The target was a DUF1871 family protein from Bdellovibrio sp.

Target sequence: MKANDEVKNILMNDWDPIGIKANAKAKAEYDQYALRIVGMLYNGTTLDKLVKYLDSVVTEDLGLPSNRNKSIEVSKKLLAINL

Starting antibody Fv, numbered sequentially along each chain: VH: EVQLVQSGPELKKPGASVKVSCKASGYFFTIFAMNWVRQAPGQGLEWMGWINTRTGKPTYADDFKGRFVFSLDTSVSTAYLQISSLKAEDTAVYYCERRGPDNNWGQGTLVTVSS VL: DIQVTQSPSSLSASVGDRVTITCITSTDSEDTLNWYQQKPGKVPKLLISGAFLLEPGVPSRFSGSGSGTDFTLTISSLQPEDVATYYCLQKKNQPRTFGQGTKVEIK

The two are predicted to dock like this:
């Protein structure tokens, strides 16, 4: 399985801050974030950087309250991907 | 795919008002916040502020607090910028830009304010 | 108030030259800086996000580096189609702030 597909699955199934995983028309909405995260993973990112990135997306892009615990949980799964 | 289509150019006199529209398509409008960016002729880009498309709450950069109002009509996936008491210095291209990691800008709306 | 200073404000270089544009922020922006290209009469185009991540479809001659307050956009071999004004944007701290721009021309 390609790293991009694994990242997309984690973002949709484990992160999904907007709650769109059941909406087939919305499934692509996280794809650009997945591309960014794949780039970060291949460039040797850290847990702290991924946590900060995910939380910034939640607050800055999506206009939602910070959810640092979720960002930590998801970032650990992302770092576990076998590149 | 994602498109942001803005209303056409406006020619206004000082003291008038203008309302620029930015119609979004290709995604769920309320997922991503919307920025507004100004560019006066021959000048650089200037971030004006943003609007939360879920709540409708605007945030303005300091220089844009007052005569500038961001609003939405979510039923037609459209963001608006209204400028009241227009001044000659408001002459600029006004862009909407979807917040996110990607390259999603409206085509820009030229507002010209002259007597 | 956040200040973002680009240098140089303009430059002229030959096809094939290495071009370097710098962006210095008055506050720690971590690695949240974006680079945009704007050709005359066109909308800005995002080239690089997160200081160093190349956007899809952007030629590999473009690269970004830096973190904190000092950031660099590099064009490894300038091409005629790279004639544009380049802007950085810091978005870590409110308000989001563009640099004043760097105009790149071919000699």
């Amino acid at each position: 399985m390609k790293a991009n597909d694994e990242v997309k699955n984690i973002l949709m199934n484990d992160w999904d801050p907007i709650g769109i995983k059941a909406n087939a028309k919305a499934k692509a909405e996280y794809d650009q974030y997945a591309l960014r995260i794949v780039g970060m993973l291949y460039n040797g990112t850290t847990l702290d950087k991924l946590v900060k990135y995910l939380d910034s997306v939640v607050t800055e892009d999506l206009g939602l309250p910070s959810n640092r615990n979720k960002s930590i949980e998801v970032s650990k799964k992302l770092l576990a991907i076998n590149l | 795919e994602v498109q942001l289509v803005q209303s056409g150019p406006e020619l206004k006199k000082p003291g008038a008002s203008v309302k620029v529209s930015c119609k979004a398509s290709g995604y769920f409008f309320t997922i991503f916040a919307m920025n507004w960016v100004r560019q006066a002729p021959g000048q650089g880009l200037e971030w004006m502020g943003w609007i939360n498309t879920r709540t409708g709450k605007p945030t303005y950069a300091d220089d844009f607090k007052g005569r500038f109002v961001f609003s939405l009509d979510t039923s037609v996936s459209t963001a608006y910028l209204q400028i009241s008491s227009l001044k000659a210095e408001d002459t600029a291209v006004y862009y909407c830009e979807r917040r996110g990691p990607d390259n999603n800008w409206g085509q820009g709306t030229l507002v010209t304010v002259s007597s | 108030d956040i200040q973002v200073t680009q240098s140089p404000s303009s430059l002229s270089a030959s096809v094939g030259d290495r071009v370097t544009i710098t962006c210095i922020t008055s506050t720690d922006s971590e690695d949240t800086l974006n680079w945009y290209q704007q050709k005359p009469g066109k909308v800005p185009k995002l080239l690089i996000s997160g200081a160093f991540l190349l956007e899809p479809g952007v030629p590999s001659r473009f690269s970004g580096s830096g973190s904190g307050t000092d950031f660099t956009l590099t064009i490894s071999s300038l091409q005629p189609e790279d004639v544009a004004t380049y802007y950085c944007l810091q978005k870590k701290n409110q308000p989001r702030t563009f640099g004043q721009g760097t105009k790149v021309e071919i000699k």

All structures and effects described here were computed rather than measured, and real binding may differ.

Step 1 made heavy Arg99Ile and light Leu53Arg in the starting design, the first template. The arginine had salt-bridged target Glu60 and lain against Asp61, while the leucine had touched target Gly39. My read on the prediction: probably a loss in affinity. No reliable pose emerged, though the new arginine may have been repelled by nearby target Arg36. Neither change was kept.

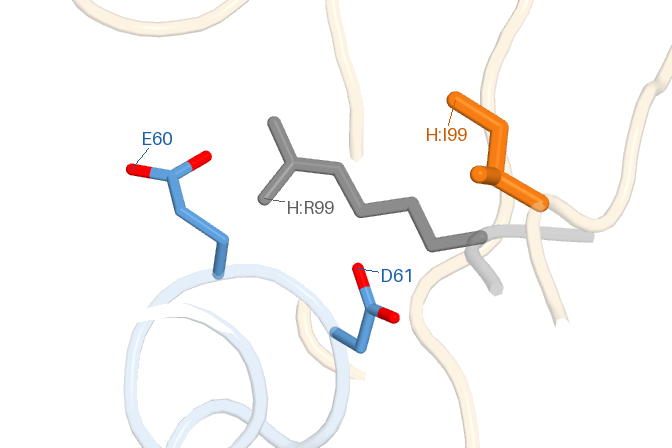
Heavy Arg99Ile, overlaid on the template's pose by target Glu60 and Asp61, with the old side chain gray, the new one orange and target residues blue. Only one of the repeated predictions is pictured each time, with dashes for its possible hydrogen bonds; only those that persist from model to model count as bonds in the text.

Step 2 paired heavy Trp50Leu with light Lys91Asp. The tryptophan had rested on target Gly63, and the lysine had no steady partner. Predicted affinity class: severely compromised, so both were dropped. The complex could not be placed with confidence. An aspartate near target Glu60 may have been unfavorable, or the tryptophan may have supported the antibody's loops.

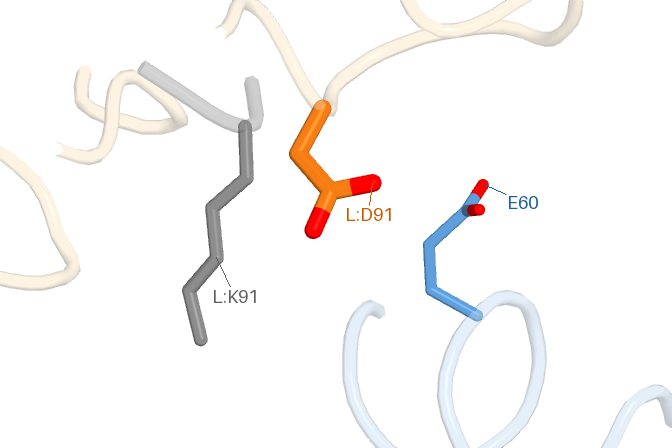
Light Lys91Asp beside target Glu60.

Step 3 made heavy Asp102Asn and light Leu53Phe, where the old residues had touched target Gln32 and Gly39, respectively. With these changes, modelled binding appeared enhanced, and both entered the template. The asparagine still met Gln32, while the phenylalanine lay against target Arg36 and Met40. Its ring plausibly covered those long side chains well, although removing the aspartate's charge could also have helped.

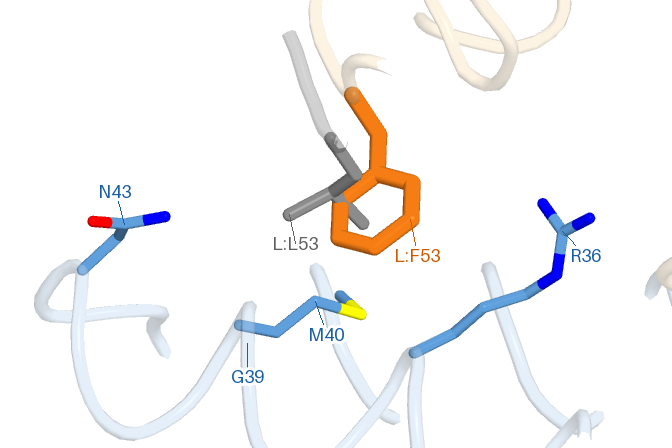
Light Leu53Phe among target Arg36, Gly39, Met40 and Asn43.

Step 4 was heavy Phe28Ser, replacing a ring that had covered target Lys25, Ala26 and Glu29. I read the prediction as a probable loss in affinity, and the template stood. Serine kept the backbone hydrogen bond to Glu29 and added one from its side chain, but this apparently could not repay the lost packing.

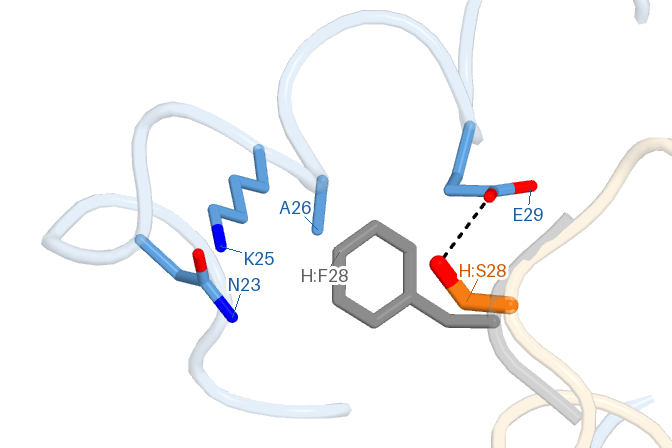
Heavy Phe28Ser near target Lys25, Ala26 and Glu29.

Step 5 was heavy Pro101Thr. Proline had nestled against target Gln32 and Tyr33, its backbone hydrogen-bonded to Arg36. Expected affinity was compromised, so proline stayed. Threonine exchanged those contacts for hydrogen bonds to Gln32. Again, polar contacts seemed a poor substitute for a close fit, and the loop may also have lost useful stiffness.

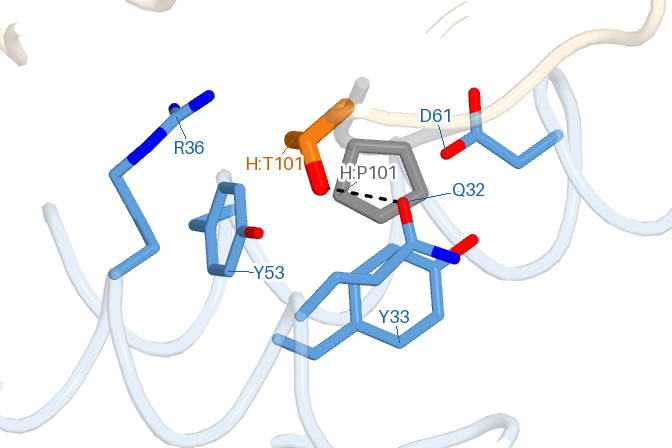
Heavy Pro101Thr near target Gln32, Tyr33 and Arg36.

Step 6 combined heavy Gly100Val and light Glu55Tyr. Glycine had grazed target Tyr33 and Asp61, and glutamate had salt-bridged target Arg36. In their presence, predicted binding appeared greatly diminished, and both were discarded. Without a trustworthy pose, I could only suspect crowding by valine or the loss of the charge pair.

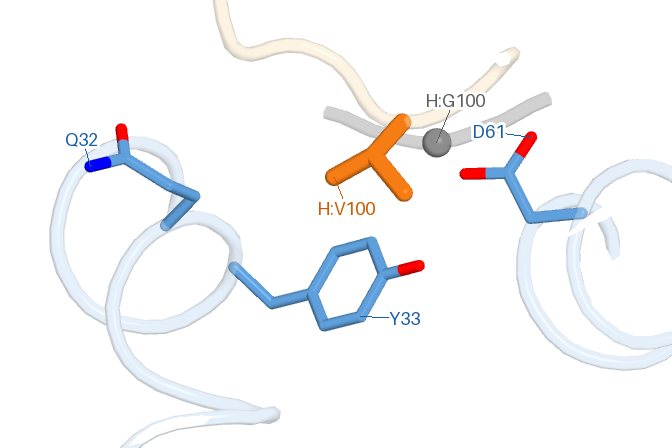
Heavy Gly100Val near target Gln32, Tyr33 and Asp61.

Step 7 made heavy Asn52Ser and heavy Gly100His. Asparagine had hydrogen-bonded to the backbone of target Gly63, while glycine had sat at the edge of Tyr33 and Asp61. My read on the model: probably weaker binding, leaving the template as it was. Serine scarcely reached Gly63. Histidine settled against target Gln32 and Tyr33, but heavy Pro101 lost its packing on Gln32, suggesting that the added bulk displaced a neighbor.

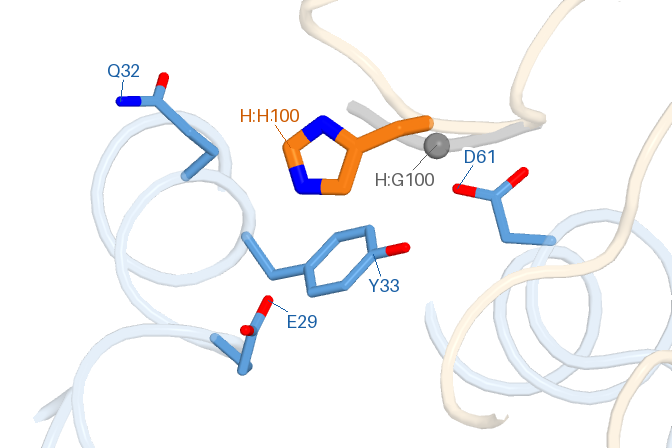
Heavy Gly100His near target Gln32, Tyr33 and Asp61.

Step 8 joined heavy Ile31Leu to heavy Pro101Ile. The original isoleucine had touched target Ile18 and Glu29, and the proline target Gln32, Tyr33 and Arg36. Computed affinity class: severely compromised, and neither was retained. No dependable pose was available to explain why. Both positions remained nonpolar, so shape or backbone flexibility probably mattered.

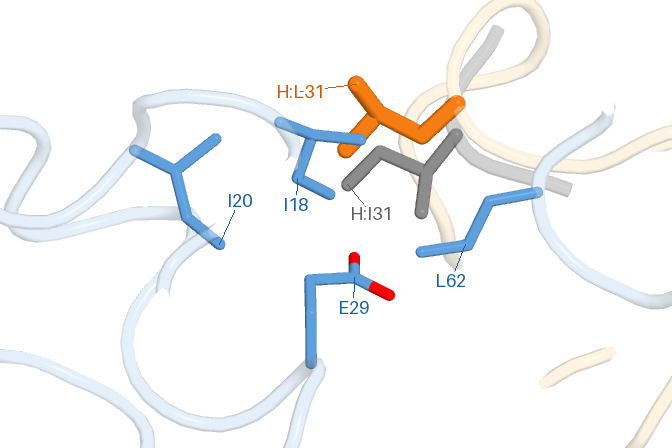
Heavy Ile31Leu among target Ile18, Ile20, Glu29 and Leu62.

Step 9 made Phe28Asn, Asn52Gln and Pro101Ile in the heavy chain. The old residues had engaged the target around Glu29, Gly63 and Tyr33, respectively. With this trio, modelled binding appeared diminished, and the template stood. Glutamine preserved the Gly63 hydrogen bond, and isoleucine lay against target Gln32, Tyr33 and Arg36 without proline's backbone bond. Heavy Asn28 only brushed Glu29, so the missing ring was a plausible contributor.

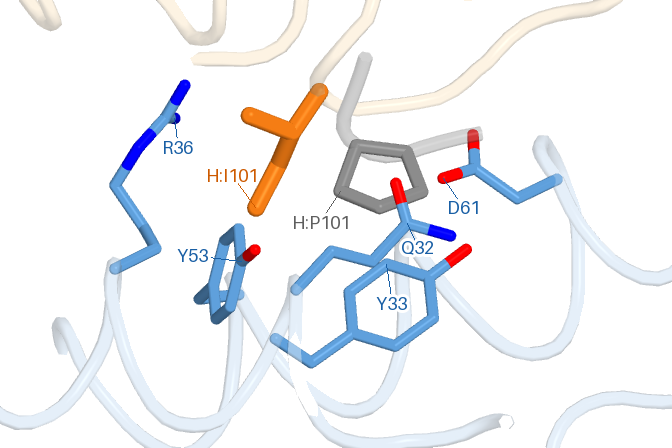
Heavy Pro101Ile near target Gln32, Tyr33 and Arg36.

Step 10 was heavy Asn52Thr, at the residue hydrogen-bonded to the backbone of target Gly63. My read on the prediction: probably a gain in affinity, and threonine joined the template. It kept that bond and added packing on Gly63. Heavy Ile31 reached target Ile20 and heavy Arg54 reached target Ile18, although some contacts elsewhere disappeared, including that of heavy Trp50. The short, branched side chain may have seated the loops better against these hydrophobic residues.

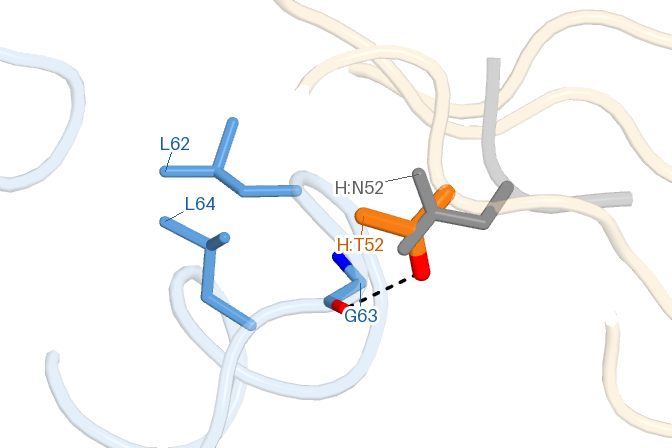
Heavy Asn52Thr beside target Leu62, Gly63 and Leu64.

Step 11 paired heavy Ala33Ile with heavy Arg99Pro. Alanine had shared a backbone-to-backbone hydrogen bond with target Asp61, while arginine had touched Asp61 and salt-bridged Glu60. Predicted affinity class: improved, and both were carried forward. Isoleucine kept the bond and pressed against target Asp61 and Leu62, and proline also met Asp61. Closer packing apparently outweighed the loss of the salt bridge and of heavy Thr52's contacts with target Gly63, though neither change was tested alone.

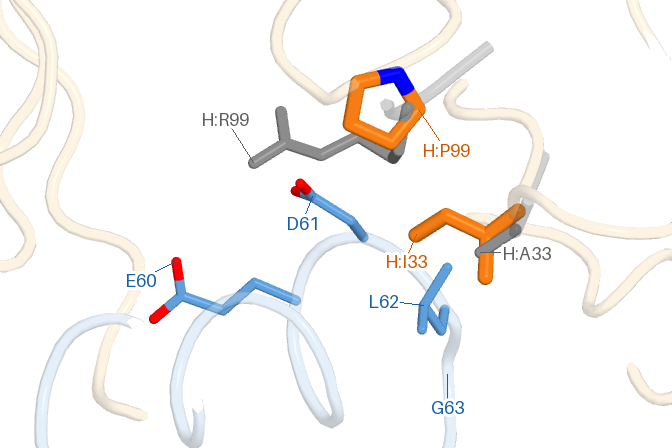
Heavy Ala33Ile and Arg99Pro near target Glu60, Asp61 and Leu62.

Step 12 made Phe32Tyr, Arg54Gln and Gly100Asn in the heavy chain. Phenylalanine had contacted target Tyr33 and Leu62, arginine had contacted target Ile18 and Leu64, and glycine had skimmed Tyr33 and Asp61. In their presence, computed binding appeared diminished, so all were dropped. The new tyrosine hydrogen-bonded to target Glu29 and the glutamine to the backbone of Ile18, while asparagine made little contact. Stripping water from these polar groups may have cost more than the bonds returned.

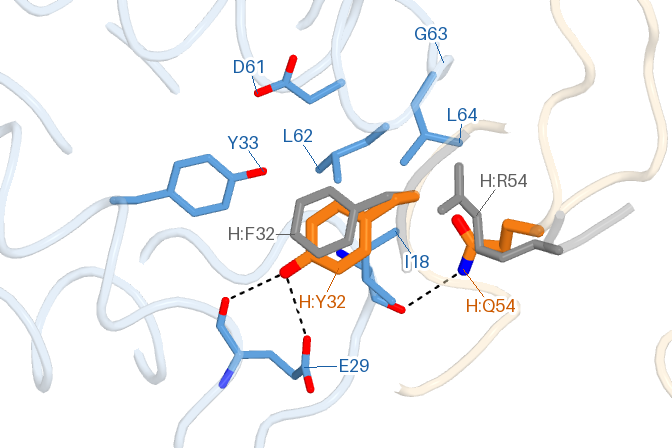
Heavy Phe32Tyr and Arg54Gln among target Ile18, Glu29, Tyr33, Leu62 and Leu64.

Step 13 combined heavy Lys57Glu and light Phe53Leu. Lysine had lacked a steady contact, and phenylalanine had covered target Arg36 and Met40. I read the prediction as probably no real difference, and the template was unchanged. Glutamate found no partner, while leucine touched target Arg36 and Tyr53. Either hydrophobic residue therefore seemed acceptable, a caution against crediting the ring alone for step 3.

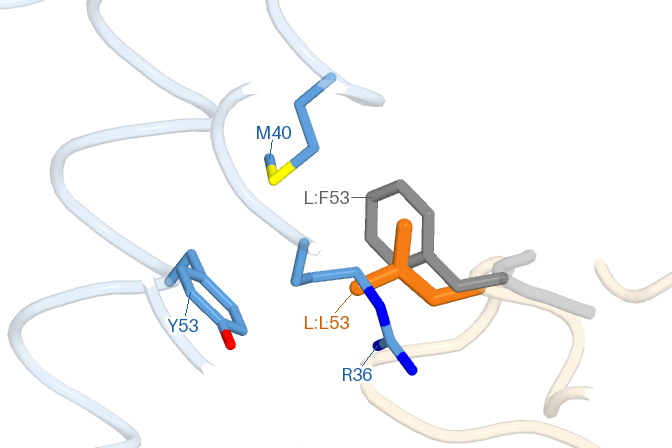
Light Phe53Leu near target Arg36, Met40 and Tyr53.

Step 14 made heavy Ile33Arg, heavy Pro99His and light Thr32Asn. Isoleucine had rested on target Asp61 and Leu62, proline on Asp61, and threonine on Glu60. Expected affinity was severely compromised, and the set was rejected. Arginine salt-bridged Glu60, histidine hydrogen-bonded to Asp61, and asparagine had no lasting contact. Despite its acidity, this patch seemed to prefer compact nonpolar partners at these heavy positions.

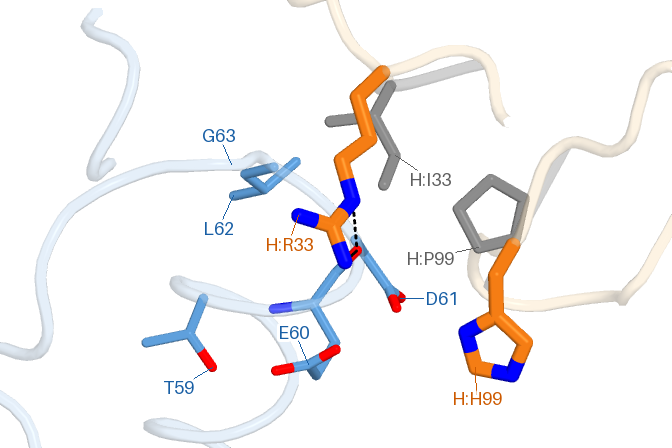
Heavy Ile33Arg and Pro99His near target Glu60, Asp61 and Leu62.

Step 15 was heavy Tyr27Gly, removing a ring from a residue that had only grazed target Glu29. With glycine there, predicted binding appeared diminished, so tyrosine stayed. The faint contact persisted, but heavy Ile31 lost target Ile20. The tyrosine may have braced its loop from within.

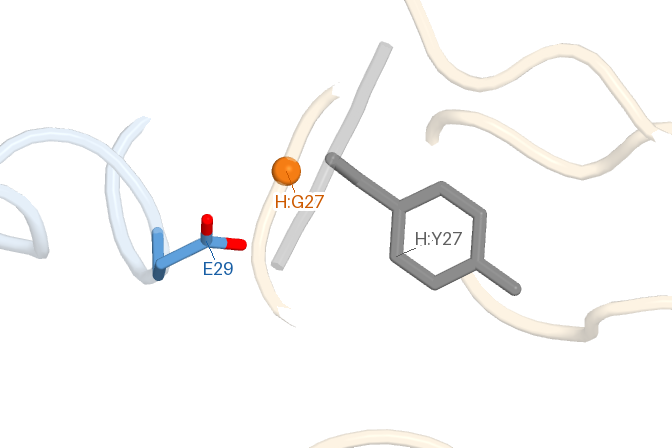
Heavy Tyr27Gly beside target Glu29.

Step 16 made Ser29Ala, Thr32Asn and Pro95Arg in the light chain. Only the threonine had held a steady contact, with target Glu60. My read on the model: probably a gain in affinity, and all three were adopted. Asparagine hydrogen-bonded to target Ser56, arginine brushed Glu60, and alanine had no steady partner. Light Lys91 moved its salt bridge from target Glu60 to Asp61, and the backbone of light Asn93 bonded to Glu60. The loops probably readjusted together, so no single change earned the credit.

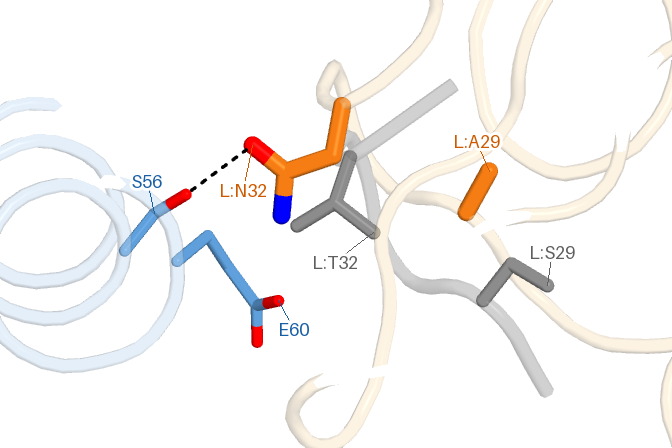
Light Thr32Asn and Ser29Ala near target Ser56 and Glu60.

That step produced the best design, predicted to bind far better than the start. It carried heavy Ala33Ile, Asn52Thr, Arg99Pro and Asp102Asn, with light Ser29Ala, Thr32Asn, Leu53Phe and Pro95Arg.

Final sequence: VH: EVQLVQSGPELKKPGASVKVSCKASGYFFTIFIMNWVRQAPGQGLEWMGWITTRTGKPTYADDFKGRFVFSLDTSVSTAYLQISSLKAEDTAVYYCERPGPNNNWGQGTLVTVSS VL: DIQVTQSPSSLSASVGDRVTITCITSTDAEDNLNWYQQKPGKVPKLLISGAFFLEPGVPSRFSGSGSGTDFTLTISSLQPEDVATYYCLQKKNQRRTFGQGTKVEIK

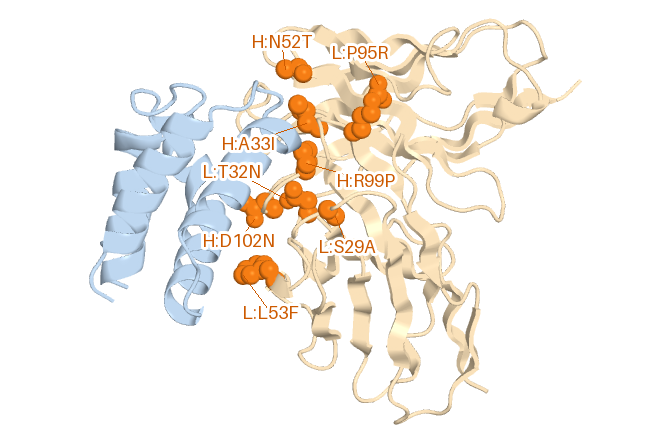
The final complex, with the target pale blue, the binder pale orange and side chains that differ from the start as orange spheres.

Overall, the predictions favored close nonpolar packing from the heavy chain: Phe28 on target Ala26, Ile31 on target Ile18 and Ile20, Phe32 and Pro101 around target Tyr33, and Ile33 with Pro99 at target Asp61 and Leu62. They also preferred threonine at heavy position 52. From the light chain they favored a hydrophobic residue at position 53 against target Arg36, and polar or charged partners for target Lys52, Ser56, Glu60 and Asp61. They disfavored removing the rings of heavy Tyr27, Phe28 or Pro101, and every combination that enlarged heavy Gly100. Above all, trading heavy-chain packing for extra hydrogen bonds or salt bridges repeatedly lowered predicted affinity.